A glutamate on a loop of the target, a BrnT family toxin, stood out in this site: the starting antibody Fv met it with a salt bridge, hydrogen bonds and a tyrosine ring, all from the light chain. The heavy chain leaned mainly on a target leucine and phenylalanine.

Target sequence: MKPKTILFPELLRFEWDRGNERKNKEKHGVEQKECEEIFFNDPLIHLDIKHSITETRLFALGKTREGRYLCLIFTVRKECVRVISARDQSKEERSAYTTHKRKGKKR

Starting antibody: VH: QVQLVQSGAEVKKPGASVKVSCKASGYTFTRANLHWVRQAPGQGLEWMGRINPKDGDTKYAPRLQDRVTMTRDTSTSTVYMELSSLRSEDTAVYYCARLPSAAPDYWGQGTTVTVSS VL: DVVMTQSPLSLPVTLGQPASISCKSSQSAVNDQGLQMLNWFQQRPGQSPRRLIYWAKNQSSGVPDRFSGSGSGTDFTLKISRVEAEDVGVYYCMQNVESPYTFGQGTRLEIK

Predicted structure:
């Protein structure tokens, strides 16, 4: 079985600046803290193939500490996570995330 | 600042065992795996295995799994690699390393183990 | 085991010129999340290795921009756009898509 953990959340650094620090709160009511929290709850992560031509761009489906289901798009630059967008999960995304969590608990 | 400090050089005879330590500091010891990689003189790198310091879970390279044991002591933030039934081809520099994706890697200074009659 | 094959094994380069190192894996290095689990390491004379690239093309922190990685699946390349004297050393690719993790044989880069 291949290792499933590709990110170690306690080691992650997050980049917030004027380009991304308010956008997700204004558009979707998602706080910076909520974005960071999903990384500590076994997120489902996949490469965003369509948008990863020039830099690695990833999807994350996760759950905040207070139970909110989020979909993030983020990049990793020089070992620093930069959140591009964050919104609530769709029904299909929640189903995928729930299935992922069930598999993780099996081990 | 993250540091991995290894125990000193060892000279061993064939058939003996060696136990190399690697003390971690500057980060939360239980939050990242530690790997052991060795390098024979003039040769390339060989991955030996890794240990998860949180629960002690290990994964060993199949070529070595009969002879290698990795353990950790969370109270001293130290991992150990023990290699038994030493042969001359086990002469190498042994490195411990923290190798997470999307976070900086760190390597110990290396421990020279010489196996000679 | 996944076999990693590097070429060339010896690479003499003139200062300021580009360098390119190939690494081929016997199996795909793509994991179930779509990531290329291919890494490049540099080992300078007398030193421990350090990682230059992870996920085939992502630079590690502190690595000069002249180092870049590319490739996918089984074929990967490390490029140095302008070789500097400090780049002398041995370069290794490594796959971490499945256990045991395996390195290429190494490519020794030297200044002509």
């Amino acid at each position: 079985m291949k290792p499933k953990t590709i990110l170690f959340p306690e080691l992650l650094r997050f980049e917030w600046d004027r380009g991304n620090e308010r956008k997700n709160k204004e558009k979707h009511g998602v706080e910076q803290k909520e974005c960071e929290e999903i990384f500590f709850n076994d997120p489902l992560i996949h490469l965003d193939i369509k948008h990863s031509i020039t830099e690695t761009r990833l999807f994350a489906l996760g759950k905040t500490r207070e139970g909110r289901y989020l979909c993030l798009i983020f990049t990793v630059r020089k070992e620093c996570v930069r959140v591009i967008s964050a919104r609530d999960q769709s029904k299909e995304e929640r189903s995928a995330y729930t299935t992922h969590k069930r598999k993780g608990k099996k081990r | 600042q993250v540091q991995l400090v290894q125990s000193g050089a060892e000279v061993k005879k064939p058939g003996a065992s060696v136990k190399v330590s690697c003390k971690a500091s500057g980060y939360t010891f239980t939050r990242a795996n530690l790997h052991w990689v060795r390098q024979a003189p003039g040769q390339g790198l060989e991955w030996m295995g890794r240990i998860n310091p949180k629960d002690g879970d290990t994964k060993y390279a199949p070529r070595l799994q009969d002879r290698v044991t990795m353990t950790r002591d969370t109270s001293t933030s130290t991992v150990y690699m023990e290699l038994s039934s030493l042969r001359s081809e086990d002469t190498a520099v042994y490195y411990c390393a923290r190798l997470p994706s999307a976070a900086p890697d760190y390597w110990g200074q290396g421990t020279t183990v010489t196996v000679s009659s | 085991d996944v076999v990693m094959t590097q070429s060339p094994l010896s690479l003499p380069v003139t200062l300021g010129q580009p360098a390119s190192i190939s690494c081929k894996s016997s199996q795909s290095a793509v994991n179930d999340q779509g990531l290329q689990m291919l890494n490049w390491f540099q080992q300078r004379p007398g030193q421990s290795p350090r990682r230059l690239i992870y996920w085939a093309k992502n630079q590690s922190s502190g690595v000069p921009d002249r180092f870049s990685g590319s490739g996918s699946g089984t074929d990967f390349t490390l490029k140095i756009s302008r070789v500097e004297a400090e780049d002398v050393g041995v370069y290794y690719c490594m796959q971490n898509v499945e256990s045991p993790y395996t390195f290429g044989q190494g490519t020794r880069l030297e200044i002509k």

All structures and binding effects here were model predictions, and experiments might show otherwise. Numbering runs sequentially along each chain, not by an antibody scheme. Antibody residues are marked heavy or light; the rest belong to the target.

## Trial 1: light Gln33

The first replacement was light glutamine 33 to tyrosine, in CDR-L1. The glutamine lay against Ile6, Ile45 and His46, and its backbone hydrogen-bonded to that of Leu47.

The calculation strongly disfavored it. No reliable binding pose emerged, perhaps because a rigid ring could not fit where the backbones met.

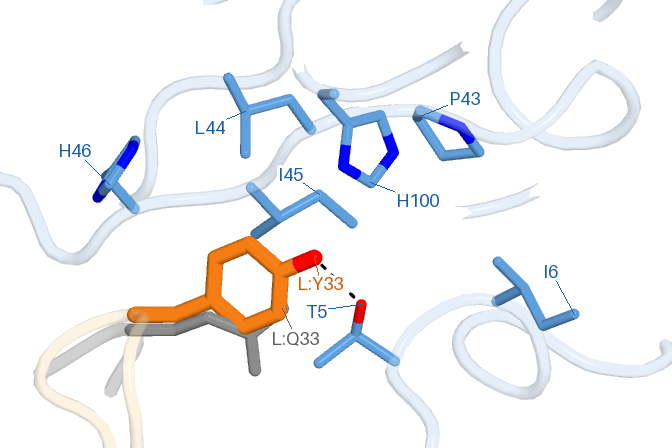
Light glutamine 33 (gray) to tyrosine (orange), with target residues including Ile6, Ile45 and His46 in blue. Here and below, any dashes link polar atoms that lie close in one sampled model; the text goes by what most predictions agree on, which may be fewer bonds.

## Trial 2: light Gln59

In CDR-L2, light glutamine 59, which hydrogen-bonded to Lys78, was changed to isoleucine.

The calculation was essentially indifferent, and the starting design remained the current lead. Isoleucine rested against Lys78, so nonpolar contact may have offset the lost hydrogen bond.

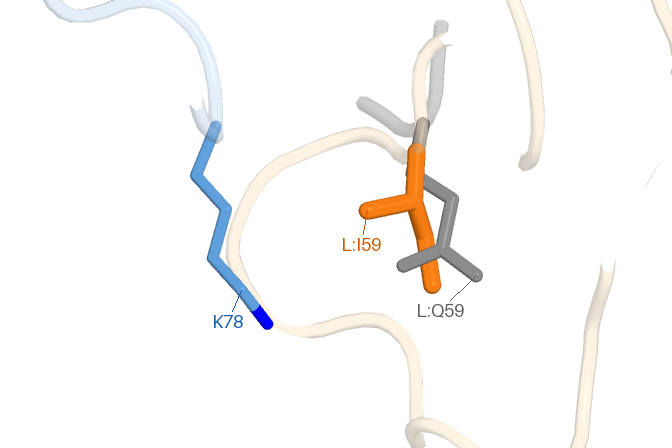
Light glutamine 59 to isoleucine, beside target Lys78.

## Trial 3: heavy Arg31 and Arg98

This trial paired heavy arginine 31 to lysine with heavy arginine 98 to leucine. The former, in CDR-H1, had a salt bridge to Glu10; the latter, in CDR-H3, touched Leu11.

The pair was disfavored and could not be placed confidently on the target. Neither replacement could be blamed separately.

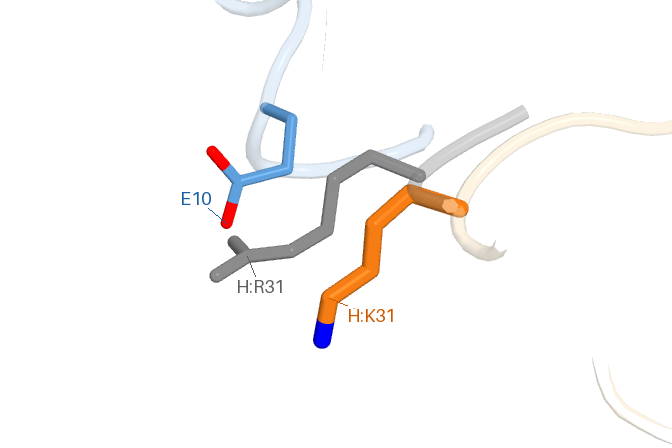
Heavy arginine 31 to lysine, beside target Glu10.

## Trial 4: light Asn58 and Glu98

Light asparagine 58 to serine came with light glutamate 98 to leucine. The CDR-L2 asparagine hydrogen-bonded to Thr56 and the Val76 backbone, while the CDR-L3 glutamate grazed Lys2.

This variant was heavily disfavored, with no dependable pose. Serine may have been too short to preserve those bonds, though it was not tested alone.

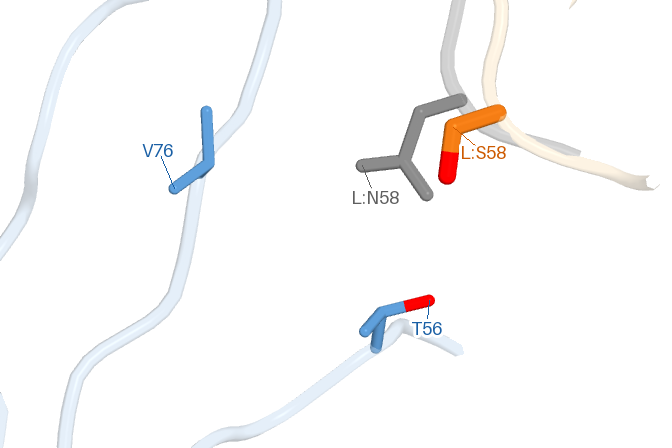
Light asparagine 58 to serine, with target Thr56 and Val76.

## Trial 5: heavy Arg31 and light Gln33

Heavy arginine 31 to tyrosine altered the partner of Glu10, and light glutamine 33 to leucine altered the residue beside Ile6 and Ile45.

The calculation disfavored them by a wide margin and left the pose uncertain. Branched leucine might have fitted poorly despite its nonpolar neighbors, but the tyrosine could also have contributed.

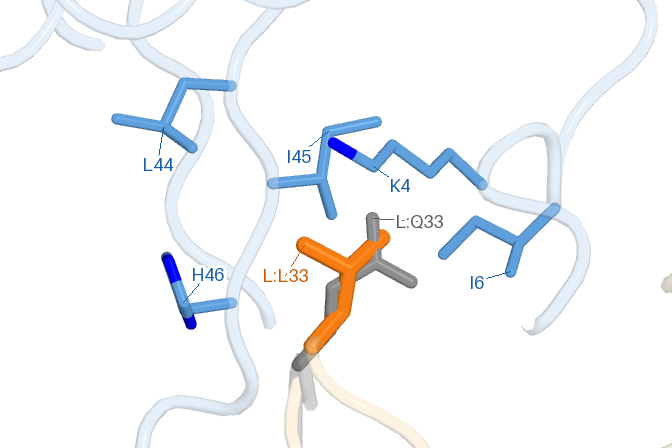
Light glutamine 33 to leucine, superimposed on the earlier pose near target Ile6, Ile45 and His46.

## Trial 6: heavy Ser101

Heavy serine 101, a CDR-H3 residue that only brushed Ile6 and Leu7, was changed to tryptophan.

The replacement was strongly disfavored and gave no trustworthy complex. Slight contact need not mean spare room, and the large indole probably crowded the target.

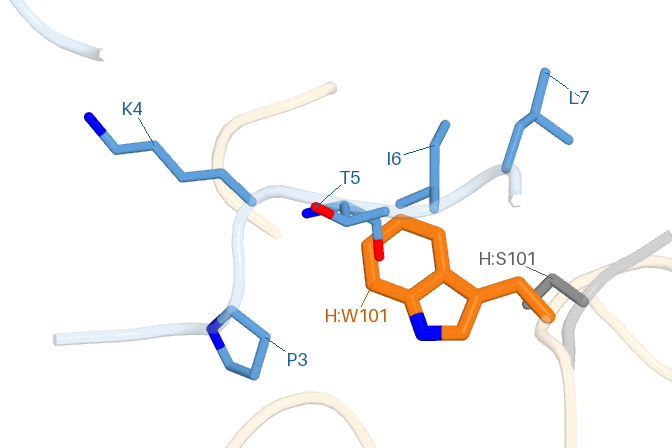
Heavy serine 101 to tryptophan, overlaid on the earlier pose beside target Pro3 through Leu7.

## Trial 7: heavy Ala102 and light Tyr54

Heavy alanine 102 to tyrosine accompanied light tyrosine 54 to asparagine. The CDR-H3 alanine lightly touched Leu7, Leu12, Val76 and Glu79; the framework tyrosine lay against Glu79.

Together they were sharply disfavored, without a credible pose. Crowding at the alanine's position or loss of the ring beside Glu79 could have been responsible.

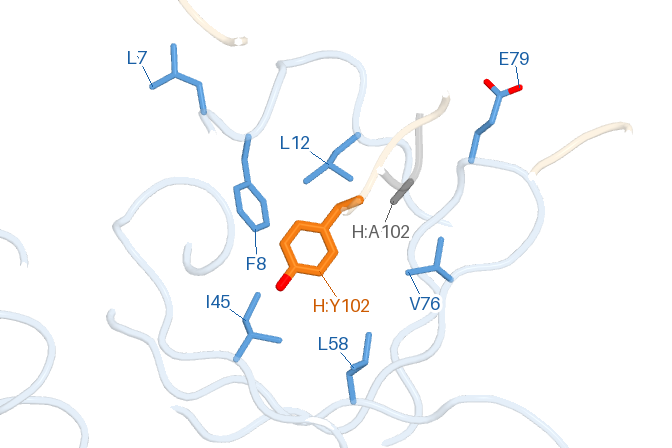
Heavy alanine 102 to tyrosine, among target Leu7, Leu12, Val76 and Glu79.

## Trial 8: heavy Arg31

Heavy arginine 31 to asparagine removed the positive charge paired with Glu10.

The calculation had no real preference, so the current lead stayed. Asparagine still touched Glu10 without a salt bridge, suggesting that the charge pair added little, as often happens near solvent.

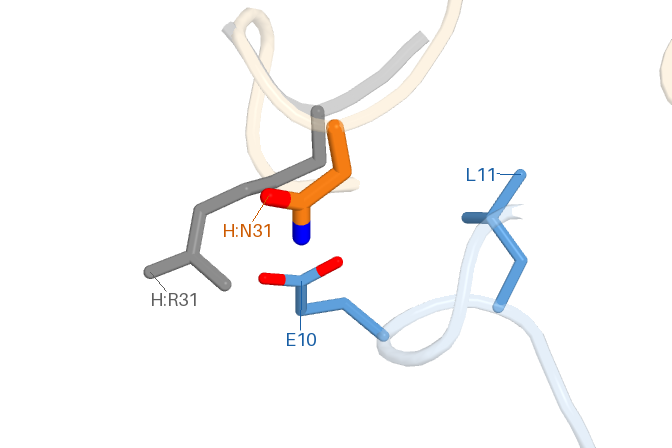
Heavy arginine 31 to asparagine, with target Glu10 and Leu11.

## Trial 9: heavy Ser101 and light Asp32

Heavy serine 101 to tyrosine was combined with light aspartate 32 to arginine. The serine skimmed Ile6 and Leu7, and the CDR-L1 aspartate just reached His46.

The combination was strongly disfavored, its pose unresolved. A ring at heavy position 101 may again have been too large, although the charge reversal confounded that reading.

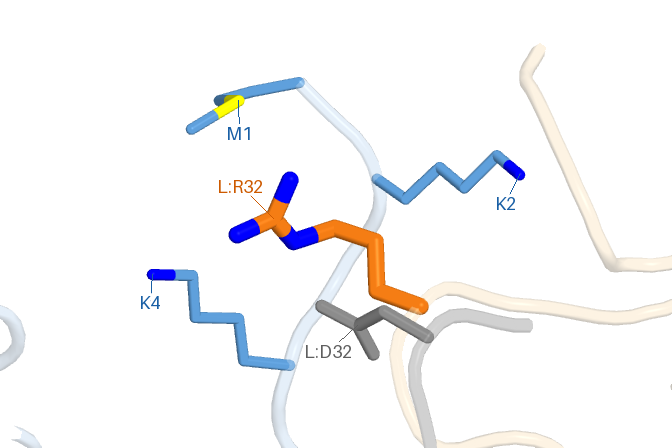
Light aspartate 32 to arginine, placed on the earlier pose near target Met1, Lys2 and Lys4.

## Trial 10: heavy Pro104 and light Gly34

Next came heavy proline 104 to leucine in CDR-H3 and light glycine 34 to phenylalanine in CDR-L1. The original residues had marginal contact with Glu79 and Leu47, respectively.

The calculation heavily disfavored this variant and found no convincing placement. Proline and glycine both influence backbone shape, so either loop may have been distorted.

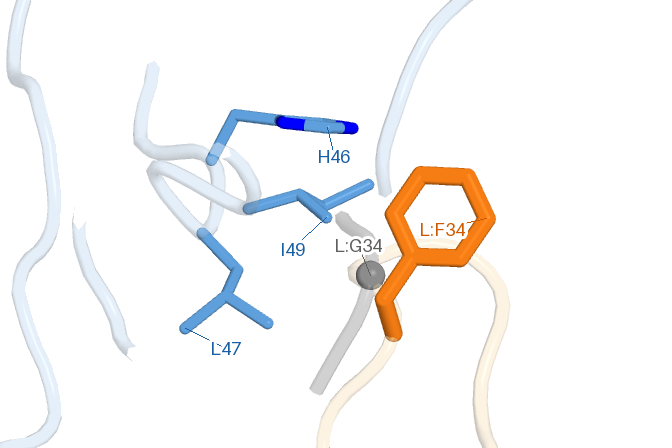
Light glycine 34 to phenylalanine, near target His46, Leu47 and Ile49.

## Trial 11: heavy Ser101 and light Gln33

Heavy serine 101 to proline joined light glutamine 33 to tyrosine. The serine bordered Ile6 and Leu7, while the glutamine held the backbone bond to Leu47.

This pair was greatly disfavored and lacked a reliable pose. The tyrosine alone had done as much, leaving the proline's effect unknown.

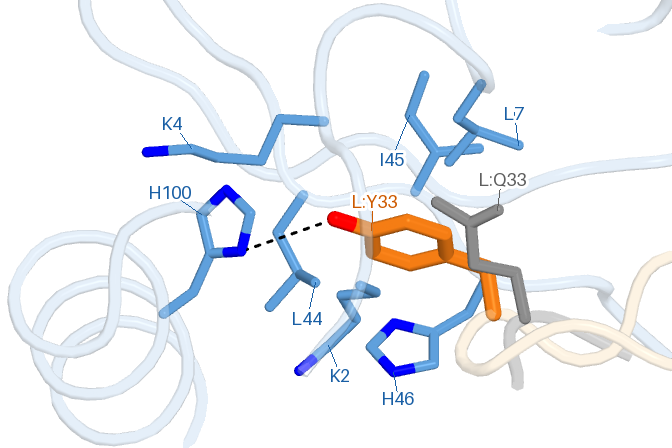
Light glutamine 33 to tyrosine, with target Leu7, Ile45 and His46.

## Trial 12: heavy Asp105 and light Ser99

The replacements were heavy aspartate 105 to threonine in CDR-H3 and light serine 99 to phenylalanine in CDR-L3. Neither original residue touched the target consistently.

The calculation favored the pair, which became the current lead. Light Phe99 lay along Met1, Lys2 and Pro3, with a backbone-to-backbone hydrogen bond to Met1. Light Asp32 gained a salt bridge to Lys2, and light Tyr54 reached Val76. Engaging the target's N-terminus plausibly helped, but an indirect contribution from heavy Thr105, still without steady contact, could not be excluded.

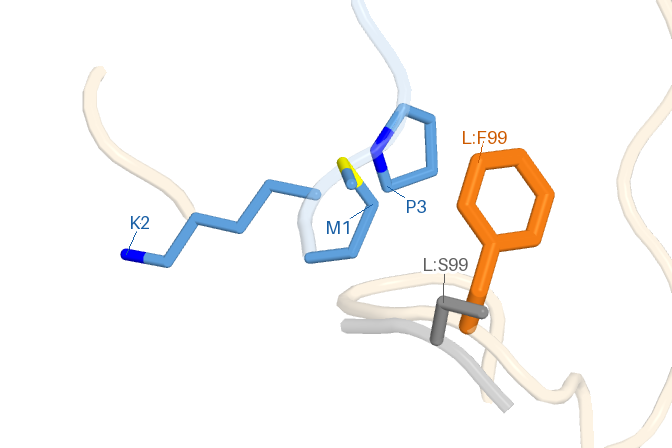
Light serine 99 to phenylalanine, with target Met1, Lys2 and Pro3.

## Trial 13: heavy Arg31

Heavy arginine 31 was changed to valine. In the current lead, the arginine touched Glu10 but formed no salt bridge.

Valine was favored by the calculation and carried forward. It contacted both Glu10 and Leu11, and neighboring heavy Ala32 settled against Phe8, although light Tyr54 lost Val76. Since asparagine had made little difference earlier, the benefit probably came from compact nonpolar packing more than from removing the charge.

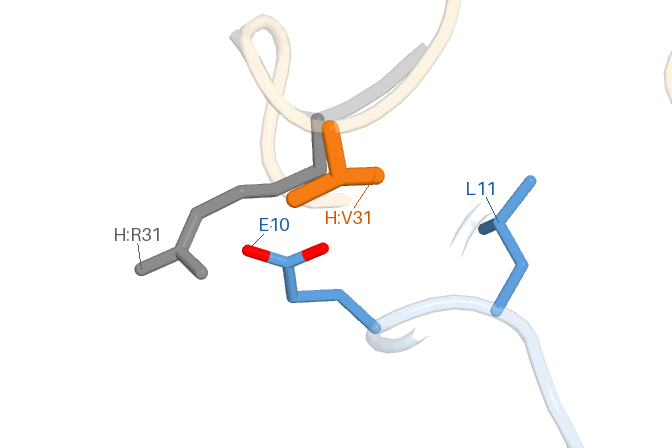
Heavy arginine 31 to valine, beside target Glu10 and Leu11.

## Trial 14: light Asn96 and Phe99

Within CDR-L3, light asparagine 96 to arginine was paired with light phenylalanine 99 to leucine. The asparagine grazed Pro3, and the phenylalanine covered Met1 through Pro3.

The calculation disfavored the variant. Arginine likewise only grazed Pro3, while leucine kept the backbone bond to Met1 but lost the packing. Light Tyr54 regained Val76, yet heavy Asn33 lost Phe8, heavy Ala102 lost Val76, and light Lys57 lost its bond to the Ser52 backbone. The aromatic ring seemed useful, though this trial did not isolate it.

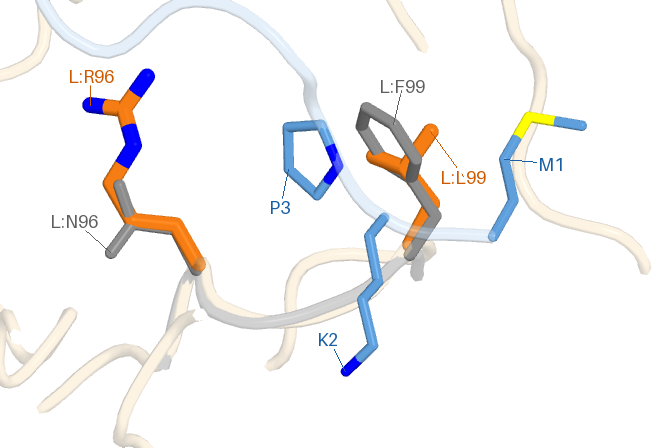
Light phenylalanine 99 to leucine and light asparagine 96 to arginine, with target Met1, Lys2 and Pro3.

## Trial 15: heavy Pro100

Heavy proline 100, seated in CDR-H3 against Phe8 and Leu11, was changed to phenylalanine.

This was strongly disfavored. The ring touched Ile6, Leu7 and Leu11 but not Phe8, and light Asn31 and light Gln33 gained hydrogen bonds to Thr5. Meanwhile, heavy Ala102 lost Val76, light Gln33 lost Ile6, and the salt bridge from light Asp32 to Lys2 disappeared. The new contacts apparently could not repay a disturbed fit across both chains.

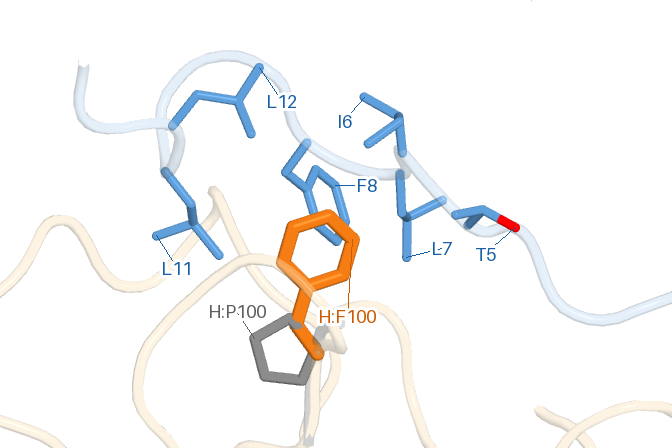
Heavy proline 100 to phenylalanine, among target Ile6, Leu7, Phe8 and Leu11.

## Trial 16: heavy Ala32 and Ser101

Heavy alanine 32 to proline came with heavy serine 101 to tryptophan. The CDR-H1 alanine rested on Phe8 and Leu11; the serine brushed Ile6 and Leu7.

The calculation sharply disfavored them and gave no dependable pose. Tryptophan alone had behaved similarly in the starting design, so its bulk may have been sufficient cause.

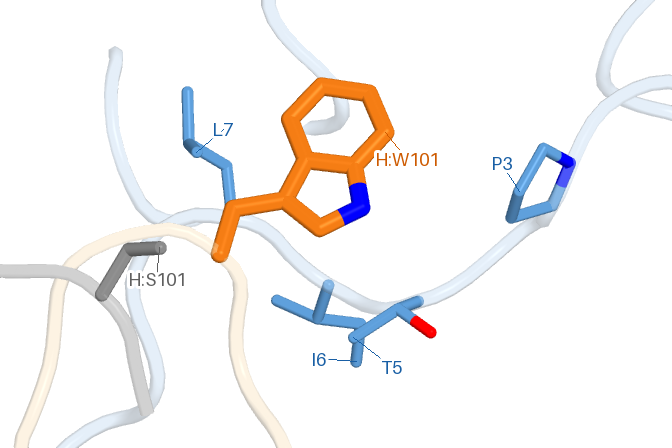
Heavy serine 101 to tryptophan, near target Pro3, Thr5, Ile6 and Leu7.

## Trial 17: light Gln33

Light glutamine 33 to tyrosine was tried in the current lead, where the glutamine touched Ile6 and Ile45 and retained its backbone bond to Leu47.

Tyrosine was again heavily disfavored, with the pose uncertain. Contacts gained elsewhere apparently could not compensate for it.

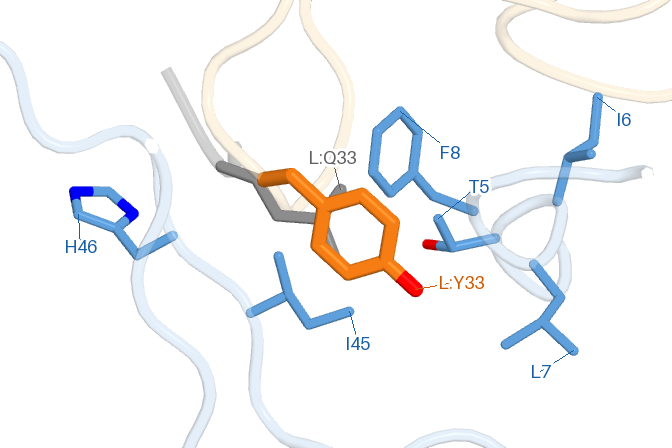
Light glutamine 33 to tyrosine, with target Ile6, Phe8, Ile45 and His46.

## What the predictions favored

The best design came from trial 13 and was strongly favored over the start, with a confidently predicted interface. It carried heavy arginine 31 to valine, heavy aspartate 105 to threonine and light serine 99 to phenylalanine.

Final antibody: VH: QVQLVQSGAEVKKPGASVKVSCKASGYTFTVANLHWVRQAPGQGLEWMGRINPKDGDTKYAPRLQDRVTMTRDTSTSTVYMELSSLRSEDTAVYYCARLPSAAPTYWGQGTTVTVSS VL: DVVMTQSPLSLPVTLGQPASISCKSSQSAVNDQGLQMLNWFQQRPGQSPRRLIYWAKNQSSGVPDRFSGSGSGTDFTLKISRVEAEDVGVYYCMQNVEFPYTFGQGTRLEIK

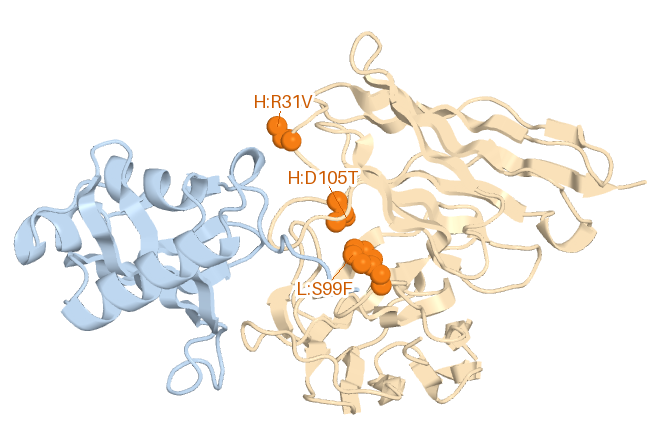
The final complex, with the target pale blue, the antibody pale orange and side chains differing from the start as orange spheres.

Around target Phe8 and Leu11, the predictions favored compact nonpolar side chains: heavy Val31, alongside the retained heavy Ala32 and heavy Pro100. At the target's N-terminus they favored a design with aromatic light Phe99, although that position was only ever changed in pairs.

The light chain also supplied the modelled polar anchors. Light Gln33 paired with the Leu47 backbone, light Asn58 bonded to Thr56 and Val76, and light Arg51 and light Asp65, neither varied, offered opposite charges to Glu79 and Lys78. Light position 59 accepted either glutamine or isoleucine.

The clearest things to avoid were large rings at light position 33 and heavy positions 100 and 101. For predicted binding, this target seemed to accept added bulk beside its N-terminus while preferring small or slender side chains around Ile6, Leu7 and Phe8.